Sequence variants of a nanobody against a DUF503 domain-containing protein

The target is a DUF503 domain-containing protein from Bacillota, possibly a single domain of it: MQIGVLEIRLHIPWAHSLKEKRMVVKSLLAKLRHVFNVSVAEVAEQDIHQLAVLGIACVTDSAVQADSILDHVLDFVDQNTEATVVGVQREIR

The starting binder is a nanobody (VHH): QLQLVESGGGLVQAGGSMRLSCAASRNDNILIMGWHRQAPGKQRELVAKIRRENTHYADSVKGRFTISRDNTKNTVYLQMNSLKVEDTAVYYCAAVEDGRRDQYWGQGTQVTVSS

Structure prediction before any mutation:
């Protein structure tokens, strides 16, 4: 059993309140759940309106497939939000 | 530690062109590269970014600026055409490296567009 883990840090410079940030994050999480078979949530910096940290996890039977899923999730996030990706951490357990 | 070295900035007349370069000190684990700019009294803003073959541009520069990457040299370029006075700013290269919480920044290069 292989577990792919991805953490993506986003900067949202136009978010002037936690409400505006949560709308951006909620929209992006919904898109991710629709497209991918992954567990996804905001996992840190919940109280900072210009920062969001998304956690993503997938279960596979191969490290190659786990890496591929995480790459496609990152591609999707990078292409499907105006927020800027500022940090990425990946792991396969 | 990853180092980003920018070059190509300077003074240019409005309507002119300029090409910025950013060389990275190593070639693996870089996921995204891009250009940001900061005009006096303004917040730093994204200009363009590239991941693999996919590019994204700020609305203010679409059709005028082109980002490209030389995969063999770990270098990203920003071709700036039809320059306007409002493009005057310090331009910073940025890179997102796998395994790092924050992106890396170059020291910046001044671009000044005169009328």
């Amino acid at each position: 059993m292989q577990i792919g883990v991805l953490e993506i840090r986003l900067h949202i410079p136009w978010a002037h309140s936690l409400k505006e940030k949560r709308m951006v994050v909620k929209s992006l999480l919904a898109k991710l759940r629709h497209v991918f078979n992954v567990s996804v949530a905001e996992v840190a910096e919940q109280d900072i309106h210009q920062l969001a940290v998304l956690g993503i996890a997938c279960v596979t039977d191969s490290a190659v497939q786990a890496d591929s899923i995480l790459d496609h999730v990152l591609d999707f996030v990078d292409q499907n939000t105006e927020a800027t990706v500022v940090g990425v951490q990946r792991e396969i357990r | 530690q990853l180092q980003l070295v920018e070059s190509g900035g300077g003074l240019v007349q409005a309507g002119g062109s300029m090409r910025l370069s950013c060389a990275a000190s190593r070639n693996d684990n870089i996921l995204i590269m891009g250009w940001h700019r900061q005009a006096p009294g303004k917040q730093r803003e994204l200009v363009a970014k590239i991941r693999r073959e996919n590019t994204h541009y700020a609305d203010s520069v679409k059709g005028r600026f082109t980002i490209s990457r030389d995969n063999t040299k770990n270098t990203v370029y920003l071709q700036m055409n039809s320059l306007k006075v409002e493009d005057t700013a310090v331009y910073y290269c940025a890179a997102v490296e796998d395994g790092r919480r924050d992106q890396y920044w170059g020291q910046g290069t001044q671009v000044t567009v005169s009328s």

All structures and outcomes described here are model predictions, and none is an experimental result. Residues are numbered sequentially along each chain, without an antibody numbering scheme.

The site has two main parts. An acidic helix on the target presents D71, D75 and D78 around L74 and faces K49, R51 and R52 of the binder's CDR2. A largely nonpolar target strand, T84 to R90, forms backbone hydrogen bonds with CDR3, with target E7 and R9 nearby. From CDR1, L31 rests against target L74 and V88, and I32 against V85. Each variant mutates the binder and is compared with the working design, the best sequence up to that point.

1. Introduced into the starting design, L31D, N54D and V96Y produce a large predicted loss in binding. Beforehand, L31 and V96 cover nonpolar surface, including target L74, V85 and V88, while N54 only grazes target Q79. The variant cannot be placed reliably. A buried charge at 31 or crowding at 96 could be responsible.

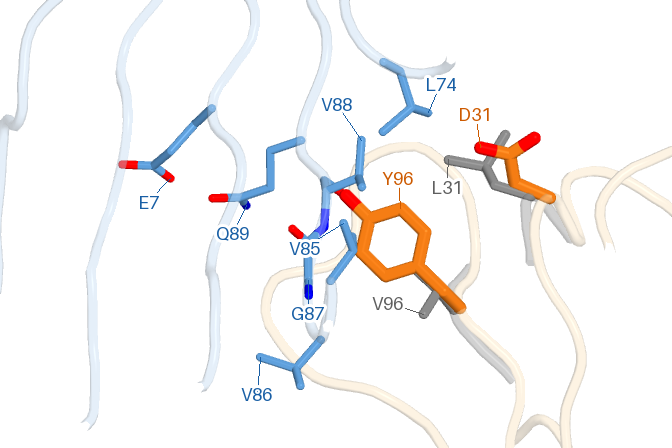
V96Y and L31D are overlaid on the earlier pose near target L74, V85 and V88, with old side chains gray, new ones orange and target residues blue. Here and below, any dashes link polar atoms that lie close in one sampled model; some don't hold up in repeat predictions, and the text doesn't count them.

2. The E97R, D98S, D102T variant is predicted to lose much of its affinity. Of these CDR3 residues, only D98 makes substantial contact, against target R90. No dependable pose emerges, but removing three acids and adding an arginine may make the loop too positive to lie near target R9 and R90.

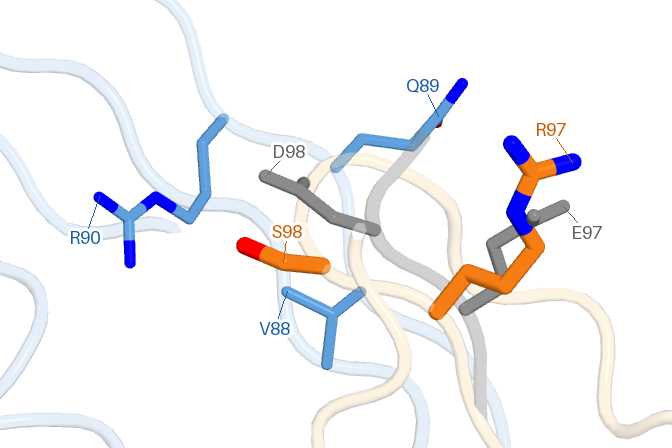
D98S and E97R are overlaid on the earlier pose beside target V88, Q89 and R90.

3. For R51F with E97T and D98N, computed affinity is far lower than in the working design. F51 still touches target L74 but cannot form the arginine's salt bridges to D71 and D75, and binder R52 also loses its bridge to D75. T97 stays peripheral. New hydrogen bonds, from N98 to the target R90 backbone and from binder N54 to target D75, apparently fail to compensate.

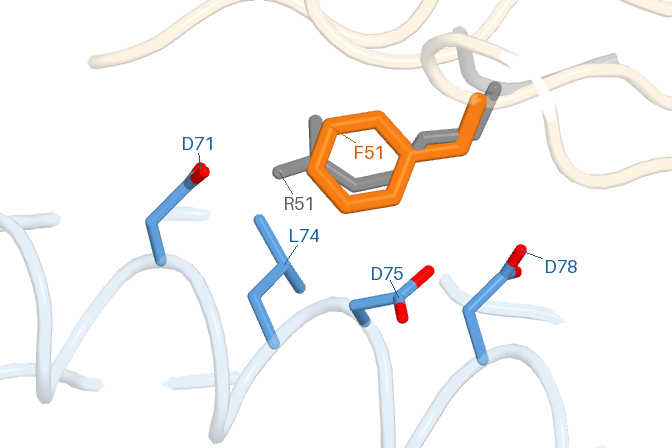
R51F is shown with target D71, L74, D75 and D78.

4. When E97W and R101Y are applied, binding is expected to weaken. Position 97 hardly reaches target V88 with either side chain. Y101 still lies against target R9 and hydrogen bonds to it, while removing a close pairing of positive charges. These contacts do not explain the loss.

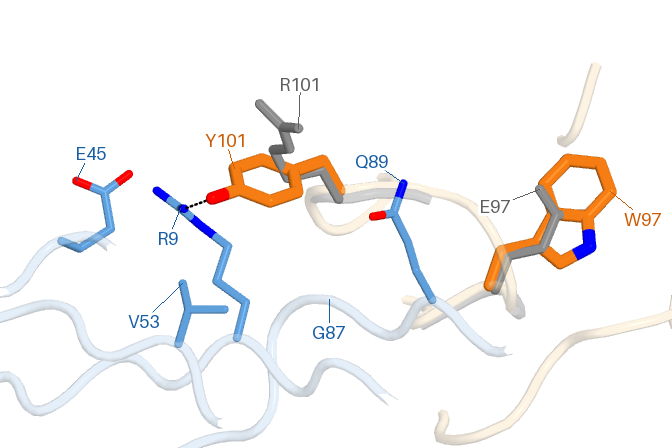
R101Y and E97W are shown with target R9, G87 and Q89.

5. Together, R51K, R52Y and R100A produce a large loss in modelled binding. R51 and R52 each pair with target D71 and D75 in the working design, and R100 bonds to target V88 through its backbone. The variant has no trustworthy pose. Reduced positive charge opposite the helix is one possible cause.

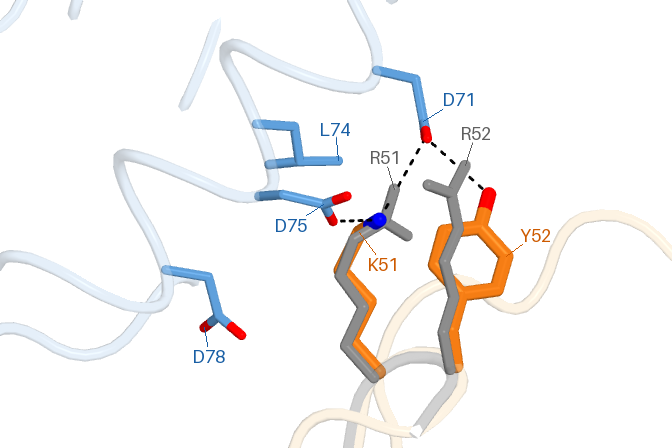
R51K and R52Y are shown with target D71, L74, D75 and D78.

6. The D98L, Q103P variant gains predicted affinity and becomes the working design. Where D98 meets only target R90, L98 spreads across V88, Q89 and R90. P103 stays against target V86 but, lacking an amide hydrogen, gives up the backbone hydrogen bond, and binder V96 loses contact with target G87 and V88. Broader packing at 98, a stiffer loop or both may outweigh these costs.

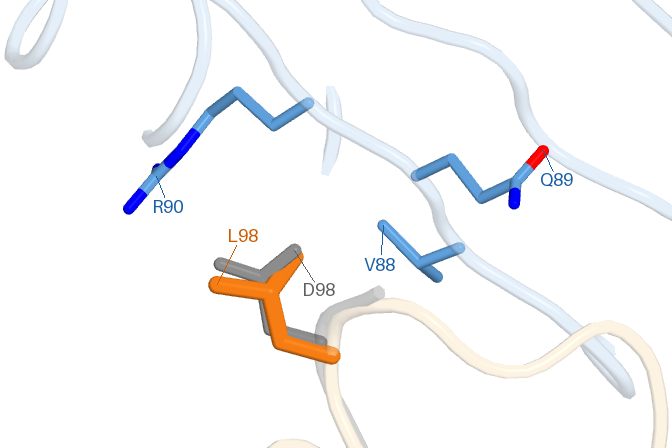
D98L is shown with target V88, Q89 and R90.

7. With I32Y, R51K and V96F, predicted affinity is far lower. I32 and V96 both sit against target V85 beforehand, and R51 bridges to the helix aspartates. The variant's placement is uncertain. Two aromatic rings may overfill the space by the strand, although their effect cannot be separated from that of the lysine.

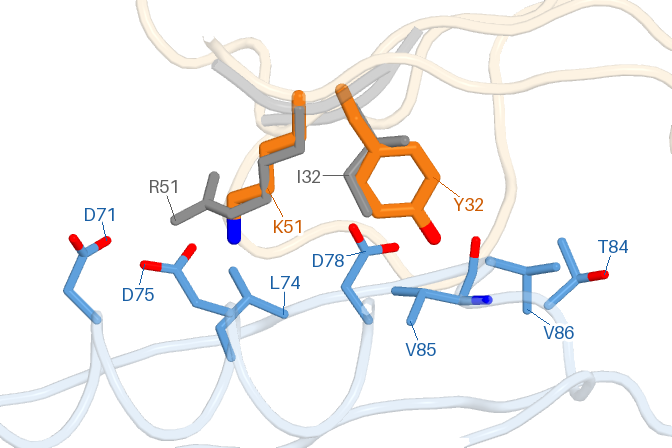
R51K and I32Y are overlaid on the earlier pose near target D71, D75 and V85.

8. When R51T is applied alone, modelled binding weakens sharply. Arginine reaches target D71 and D75 while lying against L74, whereas the threonine variant finds no convincing pose. This single mutation shows that position 51 matters, probably because it needs both reach and polar partners for the aspartates.

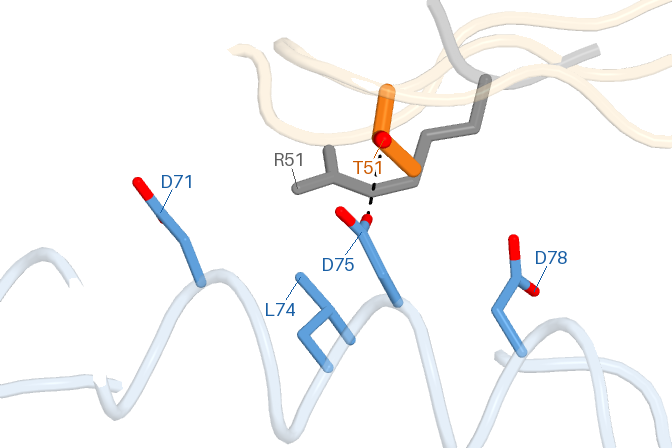
R51T is shown with target D71, L74, D75 and D78.

9. Introduced into the working design, N54V, H56G and D102E produce a predicted gain in binding, and all are carried forward. V54 keeps the contact with target Q79, position 56 has no stable contact before or after, and E102 only brushes target V86 and G87. The benefit may be indirect, since binder R101 gains a salt bridge to target E7, along with packing and a hydrogen bond to Q89. No single mutation can be credited.

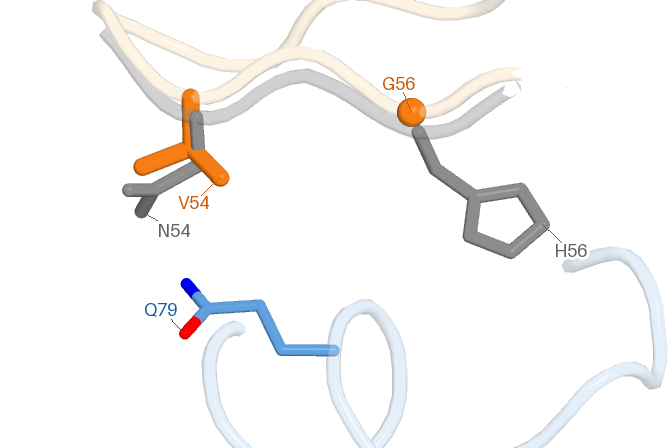
N54V and H56G are shown with target Q79.

10. The R51M, R101E variant loses a great deal of computed affinity. Its pose is unresolved, but methionine cannot reproduce the salt bridge from R51 to target D75. Glutamate at 101 might suit target R9, yet it would probably repel target E7, the arginine's former partner.

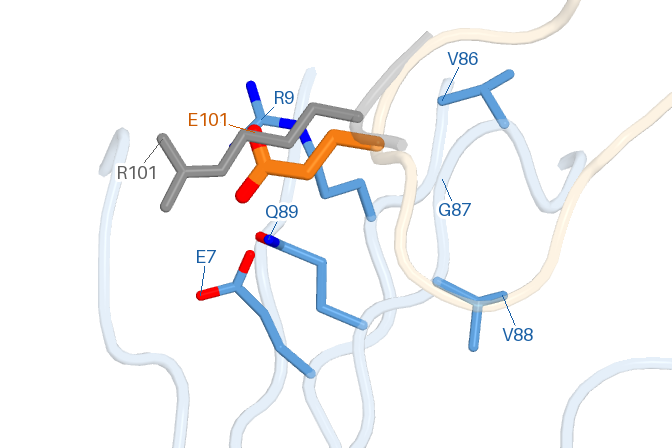
R101E is overlaid on the earlier pose near target E7, R9 and Q89.

11. For I32L with P103A, predicted affinity is far below that of the working design. L32 touches target V85 as isoleucine does, and A103 exchanges packing against target V86 for a backbone hydrogen bond. The contacts do not account for so large a loss, which may reflect the shape of isoleucine or the rigidity of proline.

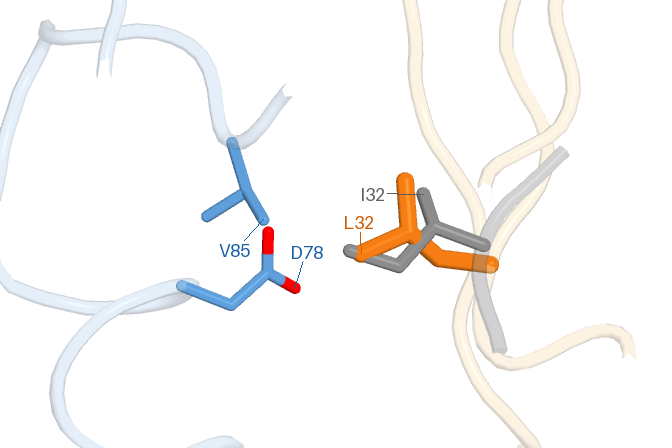
I32L is shown with target D78 and V85.

12. When L98E is applied, binding is expected to remain about the same, and the working design keeps leucine. Glutamate gives up target V88 and Q89 but stays against R90 and forms a salt bridge with it, while binder R101 loses its packing against Q89. Charge pairing appears to offset the lost packing.

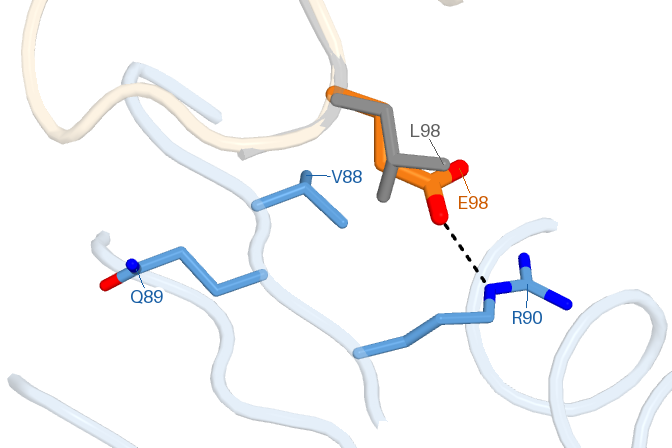
L98E is shown with target V88, Q89 and R90.

13. In combination, V96L, L98I and R100K produce a large predicted loss in binding. The original residues line the target strand from V85 to R90, and the variant cannot be positioned with confidence. Each mutation preserves chemical class, which suggests that this stretch of CDR3 is sensitive to side-chain shape.

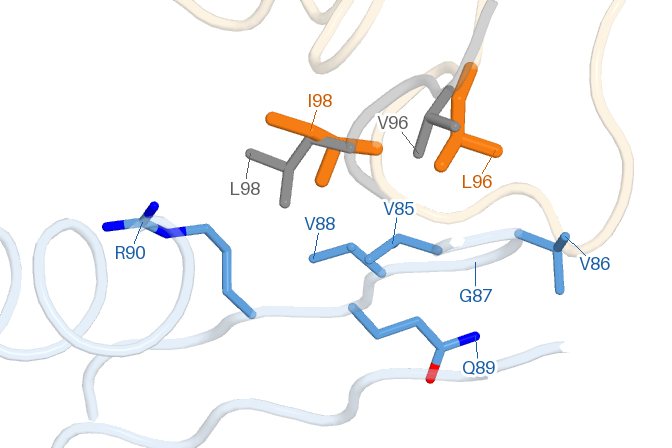
V96L and L98I are shown along target V85 to R90.

14. The R52K variant gains modelled affinity and becomes the working design. Lysine keeps the salt bridges to target D71 and D75. Meanwhile binder R51 gains packing against target D78, and R101 loses packing against target Q89. The slimmer cation may leave its neighbour more room on the helix.

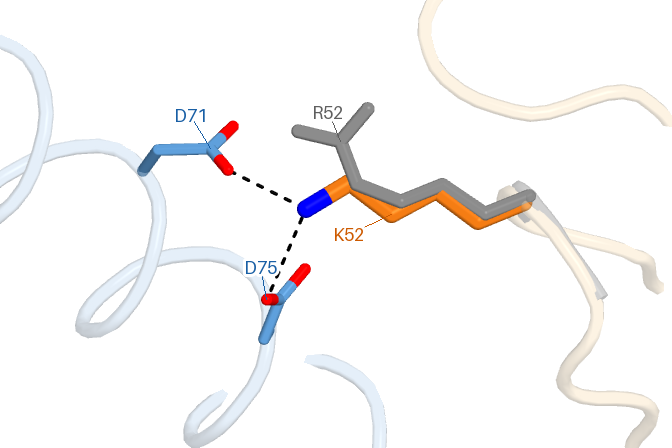
R52K is shown with target D71 and D75.

15. With R51L, R100W and R101S, computed affinity is far lower. The three arginines engage, respectively, the target's helix aspartates, its V88 backbone, and its E7, R9 and Q89. No reliable pose results, plausibly because salt bridges are removed from both parts of the interface at once.

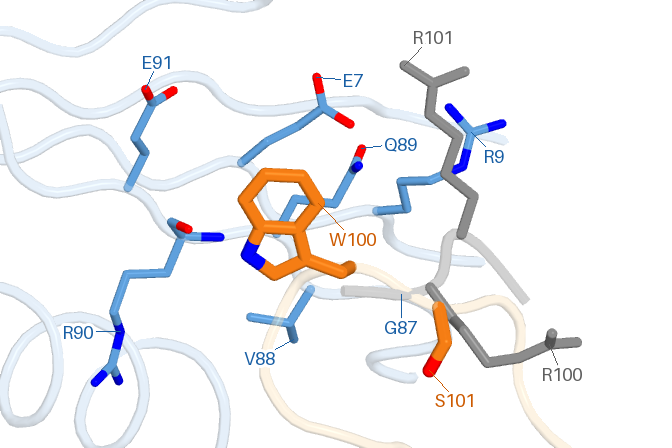
R100W and R101S are overlaid on the earlier pose near target E7, R9, V88 and Q89.

16. When R51N is applied, binding is predicted to weaken. Salt bridges to target D71 and D75 give way to hydrogen bonds with D75 and D78. Binder positions 51 and 31 both lose target L74, although I32 gains contact with D78. The hydrogen bonds may explain why asparagine costs less than threonine does in its earlier background.

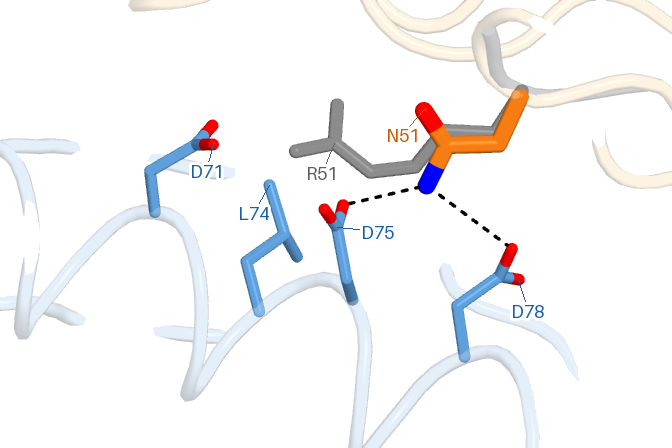
R51N is shown with target D71, L74, D75 and D78.

17. Introduced together, V54G, L98E and G99F produce a large loss in predicted binding. In the working design, V54 touches target Q79, L98 covers target V88 to R90, and G99 bonds to the V88 backbone. The variant has no well-defined pose. Since L98E alone is tolerated earlier, the likelier causes are the missing side chain at 54 or the bulky ring replacing glycine at 99.

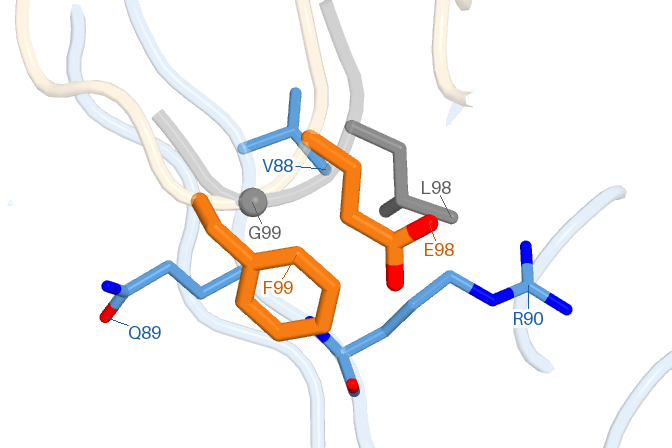
L98E and G99F are shown with target V88, Q89 and R90.

The best design overall is variant 14, which carries R52K, N54V, H56G, D98L, D102E and Q103P. It is predicted to bind far better than the start, and its interface is modelled with confidence.

Its sequence is: QLQLVESGGGLVQAGGSMRLSCAASRNDNILIMGWHRQAPGKQRELVAKIRKEVTGYADSVKGRFTISRDNTKNTVYLQMNSLKVEDTAVYYCAAVELGRREPYWGQGTQVTVSS

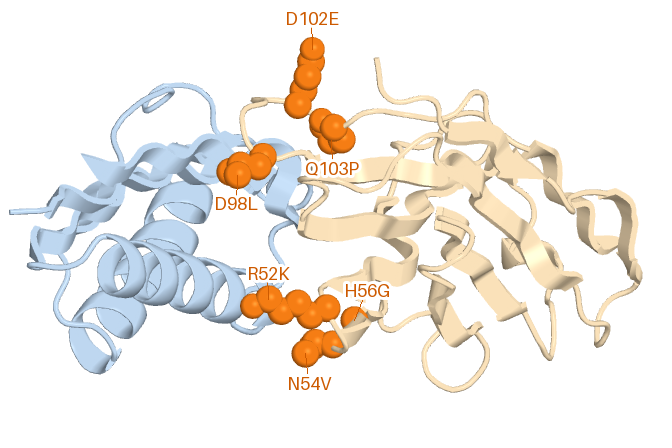
The final complex is shown with the target pale blue, the binder pale orange and side chains that differ from the start as orange spheres.

Opposite the target's acidic helix, the predictions favor a positively charged CDR2, here K49, R51 and K52. Arginine at 51 has the strongest support and combines salt bridges with packing against target L74, while lysine is preferred to arginine at 52. Along the strand, the favored binder uses closely fitting aliphatic residues at 31, 32 and 96, backbone hydrogen bonds from G99 and R100 to target V88, and R101 directed toward target E7 and Q89. Position 98 accepts either leucine for packing or glutamate for pairing with target R90. Binder V54, G56, E102 and P103 are supported only in combination with other mutations.

The clearest change to avoid is a short, neutral residue at 51. With less certainty, because the mutations occur in groups, the predictions also disfavor aromatic rings at 32, 96 and 99, acids at 31 and 101, and even conservative changes of shape at 32 and 96.